# Reading a nanobody interface on a Bordetella LprI-like domain

A tryptophan, with its broad ring and hydrogen-bonding NH, sits on a helix at the site we study. The target is a lysozyme inhibitor LprI-like N-terminal domain-containing protein from Bordetella, possibly just one domain of it, and the binder is a 122-residue nanobody. Every structure and outcome here is a computed estimate, and none has been measured.

Target: MNACEAAIGNQPRTAMQACLSSRLKNAQENLQRAYARARDELKAIDSSATPHALQALKASRESFNVFMDKECKRQGAAMLGGSGSGDVELACQVALTRWRADALRQD

Starting nanobody: QVQLVETGGGLVQAGGSLRLSCAASGNGFRMNFVGWYRQAPGKQRELVAAISLGGLTAYADSVQGRFTISRDNAKNAVYLQMNSLTPEDTAVYFCNALVSRIDRPSDYYIYWGQGTQVTVSS

This is the structural model for those sequences.
């Protein structure tokens, strides 16, 4: 949210939606790359435990998506129908998508 | 500035229980989203449990029914109750939080705790 507020300056709030949507697309692309790398690392190990680890990664991904969808909708609904409810939901989605990707990078 | 402090790790026998705590230092911040991750030697770090500000929870299949994540918003703390522990639960457990300022609740920052060792002996 704060980065998009800085980027749009005095522009109308419709610029906020465009900024947040662009950042969400970028965050989703980064998350997909993080999942692909995590999957490829497991396949490269090619242990007898690899199939179970791949299933666990897939199940964890699906659970996180449900969790993010529900929470970001809750935050938007807490705006009680104002035009900012869409901005809040998108900002939540950007933040959680980035949060998931950061956790998957592993040091 | 926020720091996340994990406590409650240690050595426990199989079948035992531990309770991990993650508390945020500093005033004026709120942990909106908290996840417990664990990493065993030679394995990828995995999400174990997550909790939202509103109390929505999610669990890894491997811990469902044994672990319970909870929060105390007044103390700005999150807990992981770990029951029926097995040697497969041995790992470093990390608290990871999506934090915001109370006066700017849509501005999020990511913080990691230092990790706490959990060792389950057979």
């Amino acid at each position: 949210m704060n980065a998009c507020e800085a980027a749009i300056g005095n522009q109308p709030r419709t610029a906020m939606q465009a900024c947040l949507s662009s950042r969400l697309k970028n965050a989703q692309e980064n998350l997909q790359r993080a999942y692909a790398r995590a999957r490829d690392e497991l396949k490269a190990i090619d242990s007898s435990a690899t199939p179970h680890a791949l299933q666990a990664l897939k199940a964890s991904r699906e659970s996180f998506n449900v969790f993010m969808d529900k929470e970001c909708k809750r935050q938007g609904a807490a705006m009680l129908g104002g035009s900012g409810s869409g901005d809040v939901e998108l900002a939540c989605q950007v933040a959680l998508t980035r949060w998931r990707a950061d956790a998957l990078r592993q040091d | 500035q926020v720091q996340l402090v994990e406590t409650g790790g240690g050595l426990v026998q199989a079948g035992g229980s531990l309770r991990l705590s993650c508390a945020a230092s500093g005033n004026g911040f709120r942990m909106n989203f908290v996840g417990w991750y664990r990493q065993a030697p030679g394995k990828q770090r995995e999400l174990v449990a997550a909790i939202s500000l509103g109390g929505l929870t999610a669990y890894a299949d491997s811990v469902q029914g044994r672990f319970t994540i909870s929060r105390d918003n007044a103390k700005n703390a999150v807990y992981l109750q770990m029951n029926s522990l097995t040697p497969e639960d041995t790992a470093v457990y990390f608290c990871n939080a999506l934090v915001s300022r109370i006066d700017r609740p849509s501005d999020y920052y990511i913080y990691w705790g230092q990790g706490t060792q959990v060792t389950v002996s057979s």

Numbering is sequential along each chain, without antibody conventions. Substitutions are always in the nanobody, and target residues are marked as such. A script chooses each mutant, which is compared with the parent, the best design so far.

At the start, CDR1 and CDR2 meet target F67 and E71, while CDR3 covers target W99 and reaches the target's N-terminus. Framework residues add contacts around target E41 and A103.

## 1. S52R

S52 in CDR2 rests against target F67 and hydrogen-bonds to target E71. The predicted result is a large loss of binding relative to the parent, with no reliable placement on the target. Arginine could pair with glutamate in principle, but is probably too long for this spot.

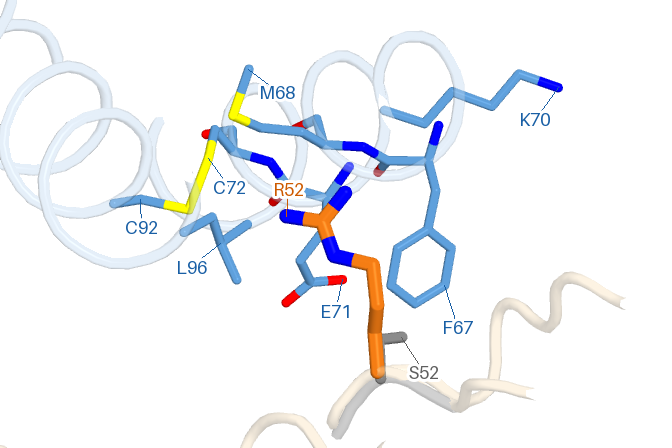
S52R near target F67, K70 and E71, with the old side chain gray, the new one orange and target residues blue. Only one of the repeated predictions is pictured each time, with dashes for its possible hydrogen bonds; the text counts only contacts that most of the models share.

## 2. L98V

L98 in CDR3 contacts target A95, L96 and W99. With valine, interaction is predicted to be strongly disfavoured, and no dependable complex emerges. This hydrophobic patch seems to need leucine's particular reach and shape.

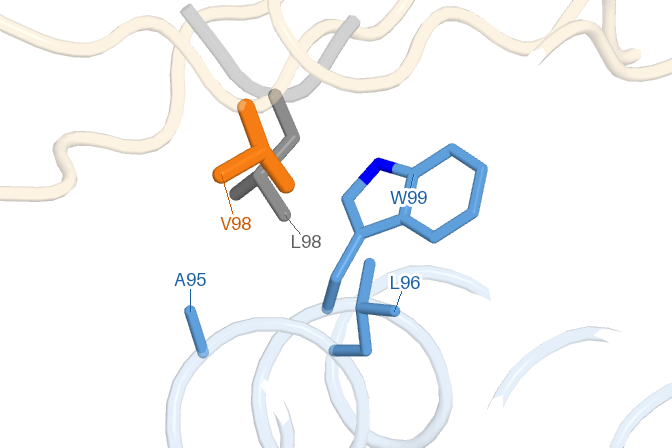
L98V beside target A95, L96 and W99.

## 3. F33G, S52L, N96P, L98R

F33 in CDR1 contacts target F67, E71, L96 and W99. S52 and N96 hydrogen-bond to target E71 and W99 respectively, and L98 covers the hydrophobic patch. This mutant should come out far behind the parent, and its position is unresolved. Losing a ring and two hydrogen bonds while burying a charge offers several possible causes.

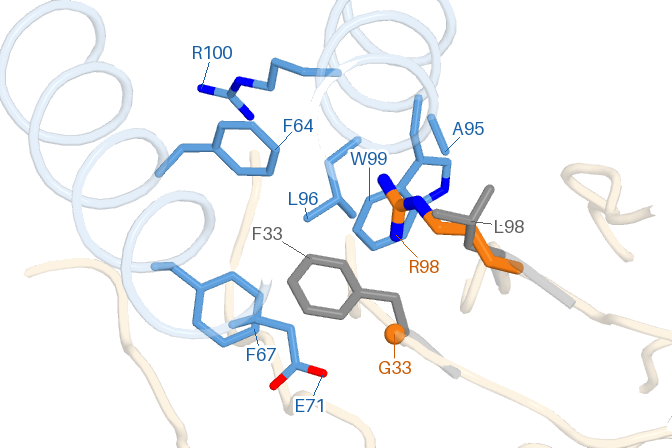
F33G and L98R near target F67, L96 and W99.

## 4. F33R, I51Q, L56I, S106G

Besides F33, this changes I51, which grazes target F67; L56, against target F67 and K70; and S106, against target M1. Predicted binding drops steeply, with no trustworthy pose. Arginine among hydrophobic groups is a plausible cause, though it is not isolated.

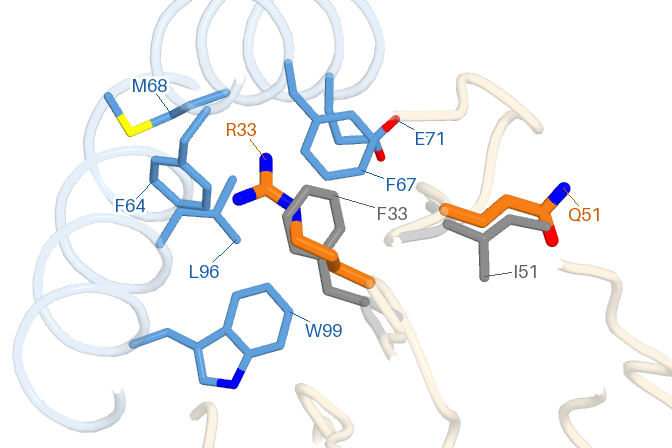
F33R and I51Q near target F67, E71 and W99.

## 5. L53S, R104G, S106D, D107E

L53 in CDR2 makes no lasting contact. In CDR3, R104 hydrogen-bonds to target N2 and forms a salt bridge with target E5, S106 touches target M1, and D107 bonds to the backbone of target N2. Interaction is predicted to be strongly favoured, and this mutant becomes the parent.

S53 now brushes target E71, R74 and Q75, G104 has no steady partner, and D106 and E107 brush target N2. Framework Y37 gains a hydrogen bond to target R100, while Y108 loses one to target Q75 and L98 leaves target L96. Serine may suit its polar surroundings better than leucine, but the contacts do not explain so large a gain, and no single substitution can take the credit.

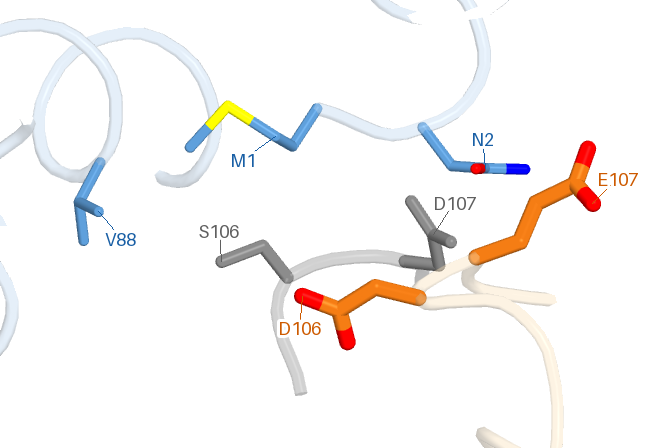
D107E and S106D near target M1, N2 and V88.

## 6. F33M, T57I, Y108K, I110L

F33 lies among the target's aromatic rings, and T57 skims target F67. In CDR3, Y108 touches target A95, and I110 touches target W99 and D102. The mutant should fall far behind the parent, with no credible docking. Replacing two rings with flexible chains may loosen the fit.

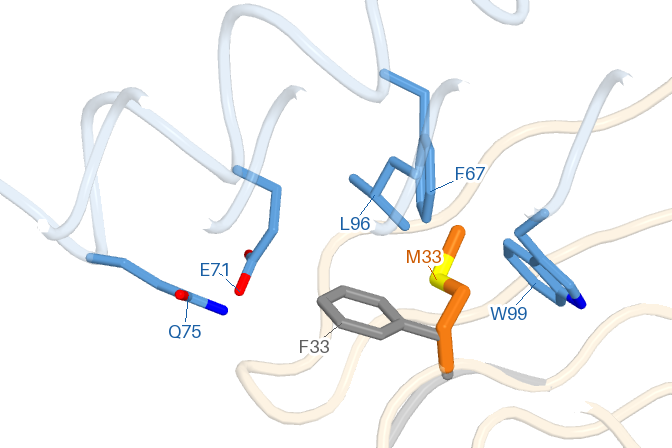
F33M near target F67, L96 and W99.

## 7. F33P

Now F33 alone changes, at its seat against target F67, E71, L96 and W99. The predicted result is a gain in binding, and this mutant becomes the parent. Proline keeps the three hydrophobic partners but leaves target E71, which gains a hydrogen bond from neighbouring N32. The compact ring probably makes room for that bond and may steady CDR1.

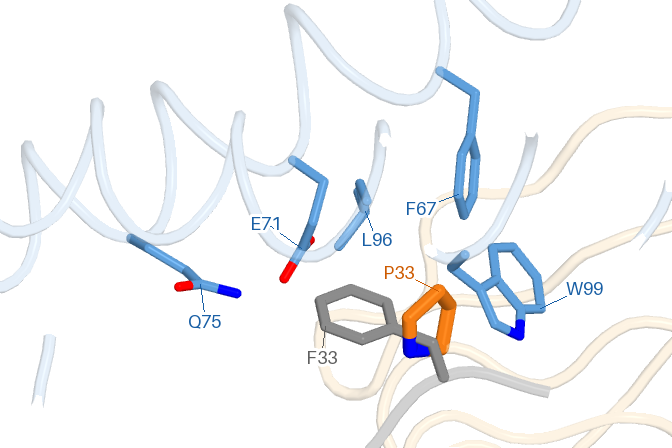
F33P beside target F67, E71, L96 and W99.

## 8. Y59I, N96Q, A97V, I110Y

Y59 grazes target S63 and A97 grazes target W99, while N96 and I110 sit firmly against that tryptophan. Interaction is predicted to be heavily disfavoured, and the binder finds no settled position. Three larger side chains around one ring may crowd it.

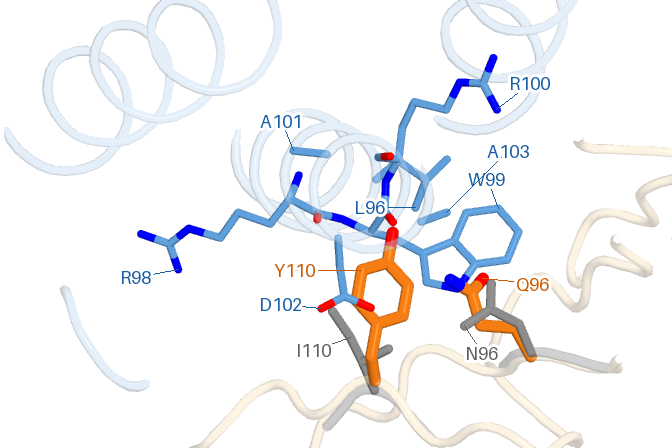
I110Y and N96Q near target W99, D102 and A103.

## 9. P33I, V34M, T57I, E107T

P33 contacts target F67, L96 and W99, V34 skims target W99, and T57 skims target F67. In this parent, E107 hydrogen-bonds to target N2. The mutant should come out behind the parent.

I33 keeps proline's partners and I57 still skims, but M34 loses touch and T107 only brushes target N2. Y37 gains contact with target W99, yet the N32 and Y37 hydrogen bonds disappear, A50 leaves target F67, and D106 nears the like charge of target E5. These polar costs probably outweigh the gain.

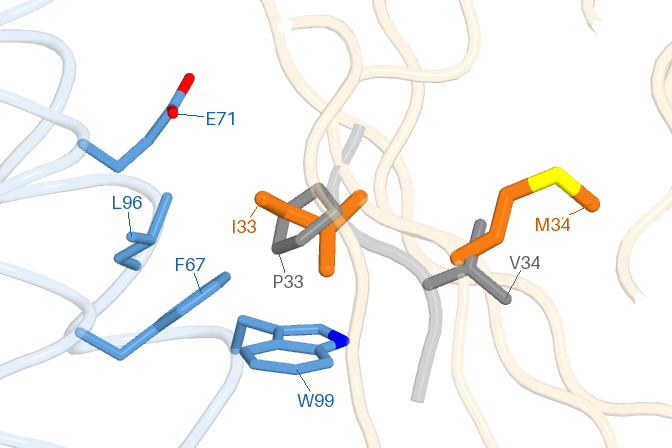
P33I and V34M near target F67, L96 and W99.

## 10. A50P, L56W, Y108E, I110P

A50 meets target F67, and L56 now lies along target K70 and E71. Y108 and I110 flank the helix bearing target W99. Predicted binding suffers a large loss, without a dependable pose. The two prolines may distort the binder's strands, among other possible causes.

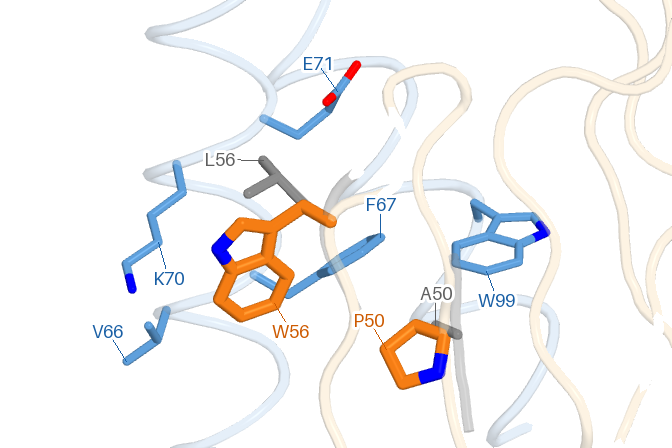
L56W and A50P near target F67, K70 and E71.

## 11. G54Y, A58S, Y59Q, L98H

G54 grazes target R74, A58 meets target F67, Y59 grazes target S63, and L98 contacts target A95 and W99. Interaction is predicted to be strongly disfavoured, and placement is uncertain. Polar groups at 58 and 98 may suit their hydrophobic partners poorly.

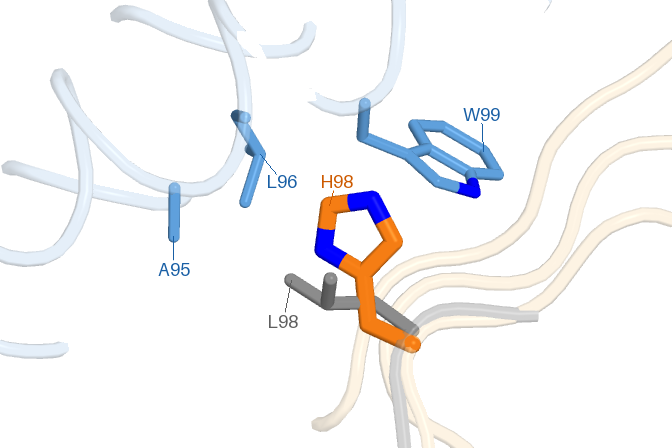
L98H beside target A95, L96 and W99.

## 12. G35R, G54S, L56Y, Y59L

G35, G54 and Y59 lightly touch target W99, R74 and S63 respectively, and L56 lies along target K70 and E71. This mutant should trail the parent by far, with no convincing complex. Glycine 35 may leave space for the tryptophan that arginine would fill.

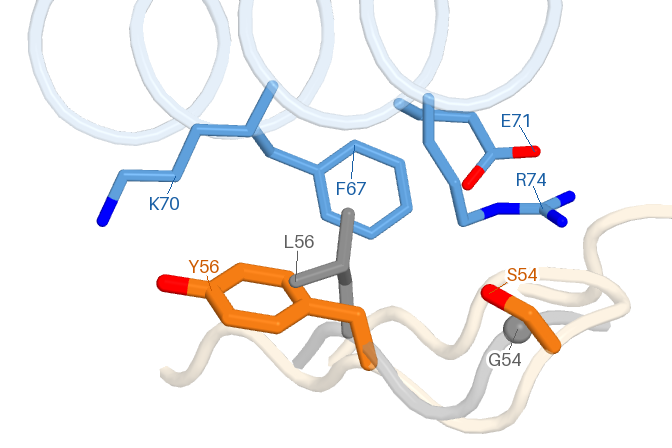
L56Y and G54S near target K70, E71 and R74.

## 13. I51L, S52K, N96I, L98Y

I51 skims target F67, S52 bonds to target E71, and N96 and L98 hold target W99. The prediction is a large loss of binding, with the pose unresolved. Isoleucine cannot replace asparagine's hydrogen bond, and lysine and tyrosine may be too large.

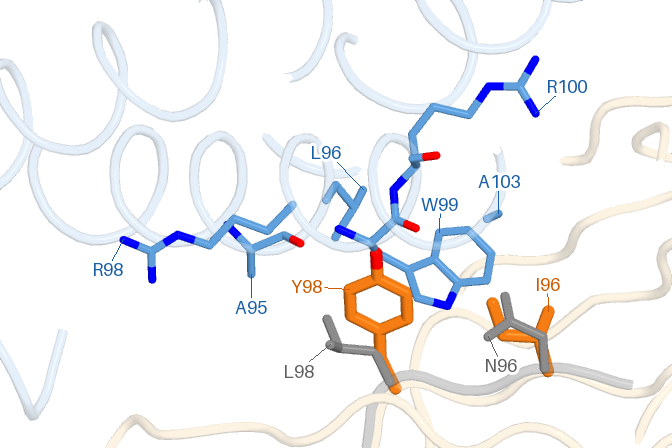
L98Y and N96I near target A95, L96 and W99.

## 14. Y59K

Y59 in CDR2 only grazes target S63. Interaction is predicted to be essentially unaffected, and the parent stays. Lysine makes the same light contact, suggesting that this edge position contributes little.

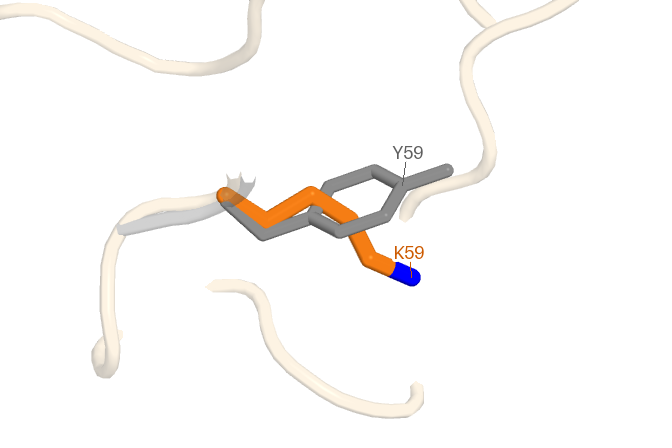
Y59K, with no target residue close enough to be drawn.

## 15. G54I, T57P, A97Y, D106K

G54, T57 and A97 skim target R74, F67 and W99 respectively. D106 here touches target M1 and shares a backbone hydrogen bond with target N2. The mutant should finish far behind the parent, and it cannot be placed reliably. Lightly contacting residues may still shape the loops, though the charge reversal could also matter.

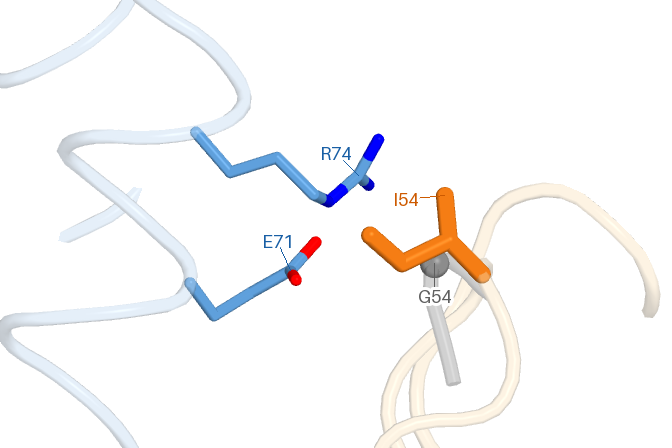
G54I near target E71 and R74.

## 16. P33L

P33 nestles against target F67, L96 and W99. With leucine, the predicted result is a large loss of binding. The same three partners remain and Y37 gains contact with target W99, but the hydrogen bonds from N32 to target E71 and Y37 to target R100 vanish. Both also disappear in the mutant containing P33I, suggesting that a branched side chain here displaces its neighbours.

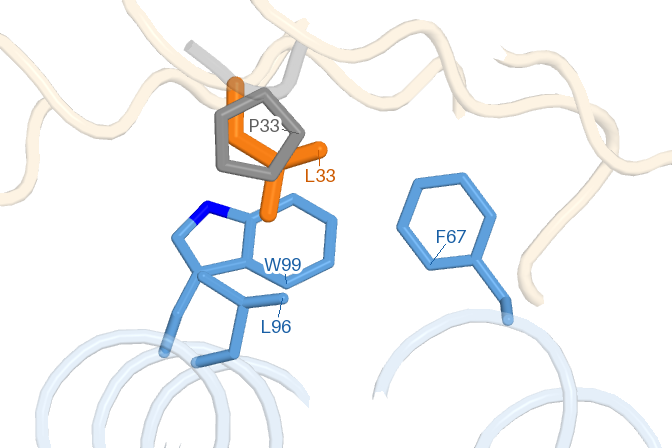
P33L beside target F67, L96 and W99.

## 17. G35T, T57I, E107G, I110F

G35 skims target W99, T57 skims target F67, E107 bonds to target N2, and I110 contacts target W99 and D102. Interaction is predicted to be strongly disfavoured. The binder adopts a different pose, with F110 against target A44 and the other three lacking steady contacts. Added bulk near the tryptophan may spoil the original fit.

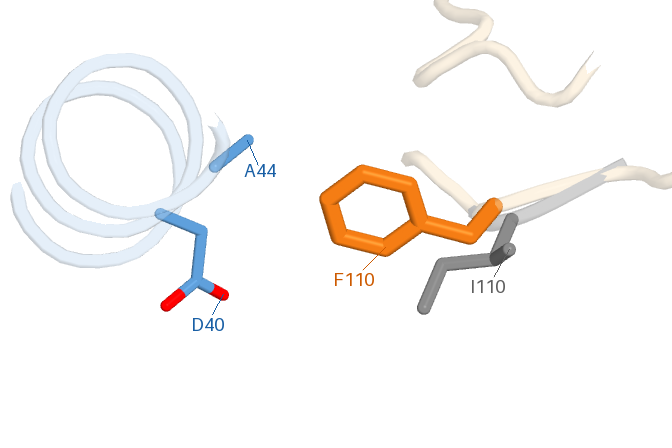
I110F with target D40 and A44.

## 18. P33A, A50Y, S52R, Y59F

P33, A50 and S52 all contact target F67, and Y59 grazes target S63. This mutant should land far behind the parent. The binder relocates: A33 meets target E41 and I45, Y50 meets target I45, R52 forms salt bridges with target E41 and D107, and F59 has no steady partner. The larger residues probably no longer fit over target F67, and new salt bridges do not appear to compensate.

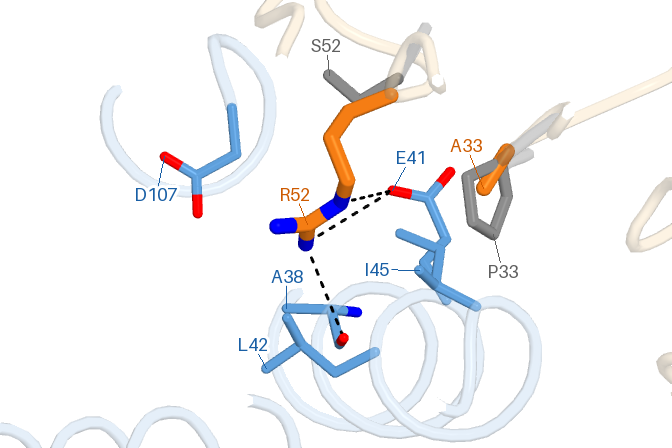
S52R and P33A with target E41, L42, I45 and D107.

## 19. L98F

L98 contacts target A95 and W99. Phenylalanine gives a large predicted loss of binding. It keeps both partners, but Y108 leaves target A95 and Y37 loses its bond to target R100. Together with L98V, this suggests a space fitted closely to leucine.

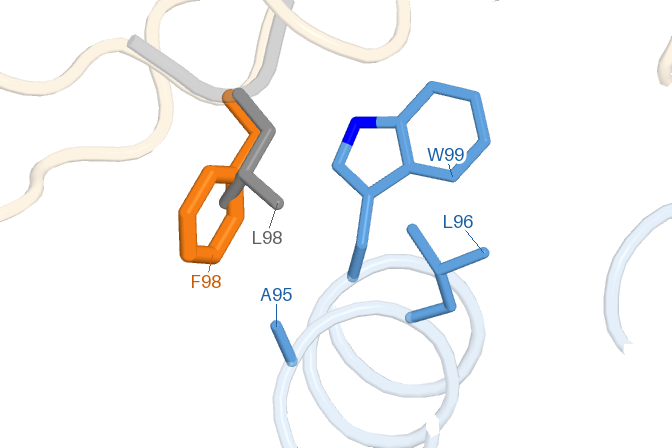
L98F beside target A95, L96 and W99.

## What the target asks of a binder

The best design is mutant 7, carrying F33P, L53S, R104G, S106D and D107E. It is predicted to bind far better than the start, with a confidently modelled interface.

Final nanobody: QVQLVETGGGLVQAGGSLRLSCAASGNGFRMNPVGWYRQAPGKQRELVAAISSGGLTAYADSVQGRFTISRDNAKNAVYLQMNSLTPEDTAVYFCNALVSRIDGPDEYYIYWGQGTQVTVSS

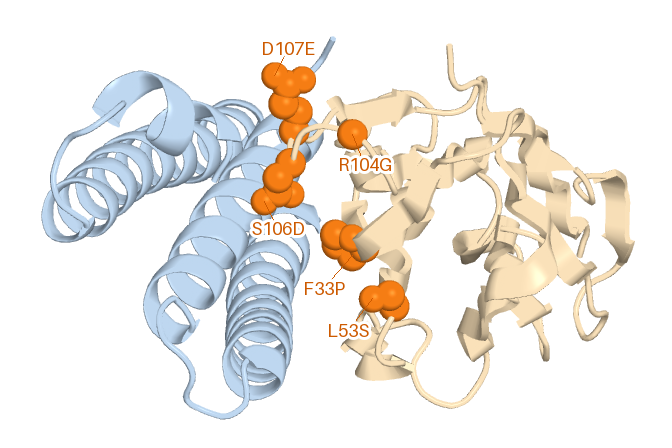
The final complex, with the target pale blue, the binder pale orange and side chains that differ from the start as orange spheres.

The predictions favor a close fit around target F67 and W99: compact proline at 33, leucine at 98, and a short hydrogen-bonding serine at 52. Small A50 and A58 cover target F67, while N96 and I110 hold target W99, although these four are never varied alone.

Polar contacts surround that core. N32 and S52 bond to target E71, S53 to target R74, Y37 to target R100, and D106 and E107 to target N2. Framework Q44, R45 and W112 add bonds to target E41, A103 and D102 respectively. Position 59 tolerates lysine, and the starting salt bridge to target E5 appears dispensable.

The predictions argue against arginine at 52, leucine at 33, and either valine or phenylalanine at 98. More broadly, they discourage added bulk or charge around the two aromatic rings, and favor hydrophobic contacts that leave the surrounding hydrogen bonds intact.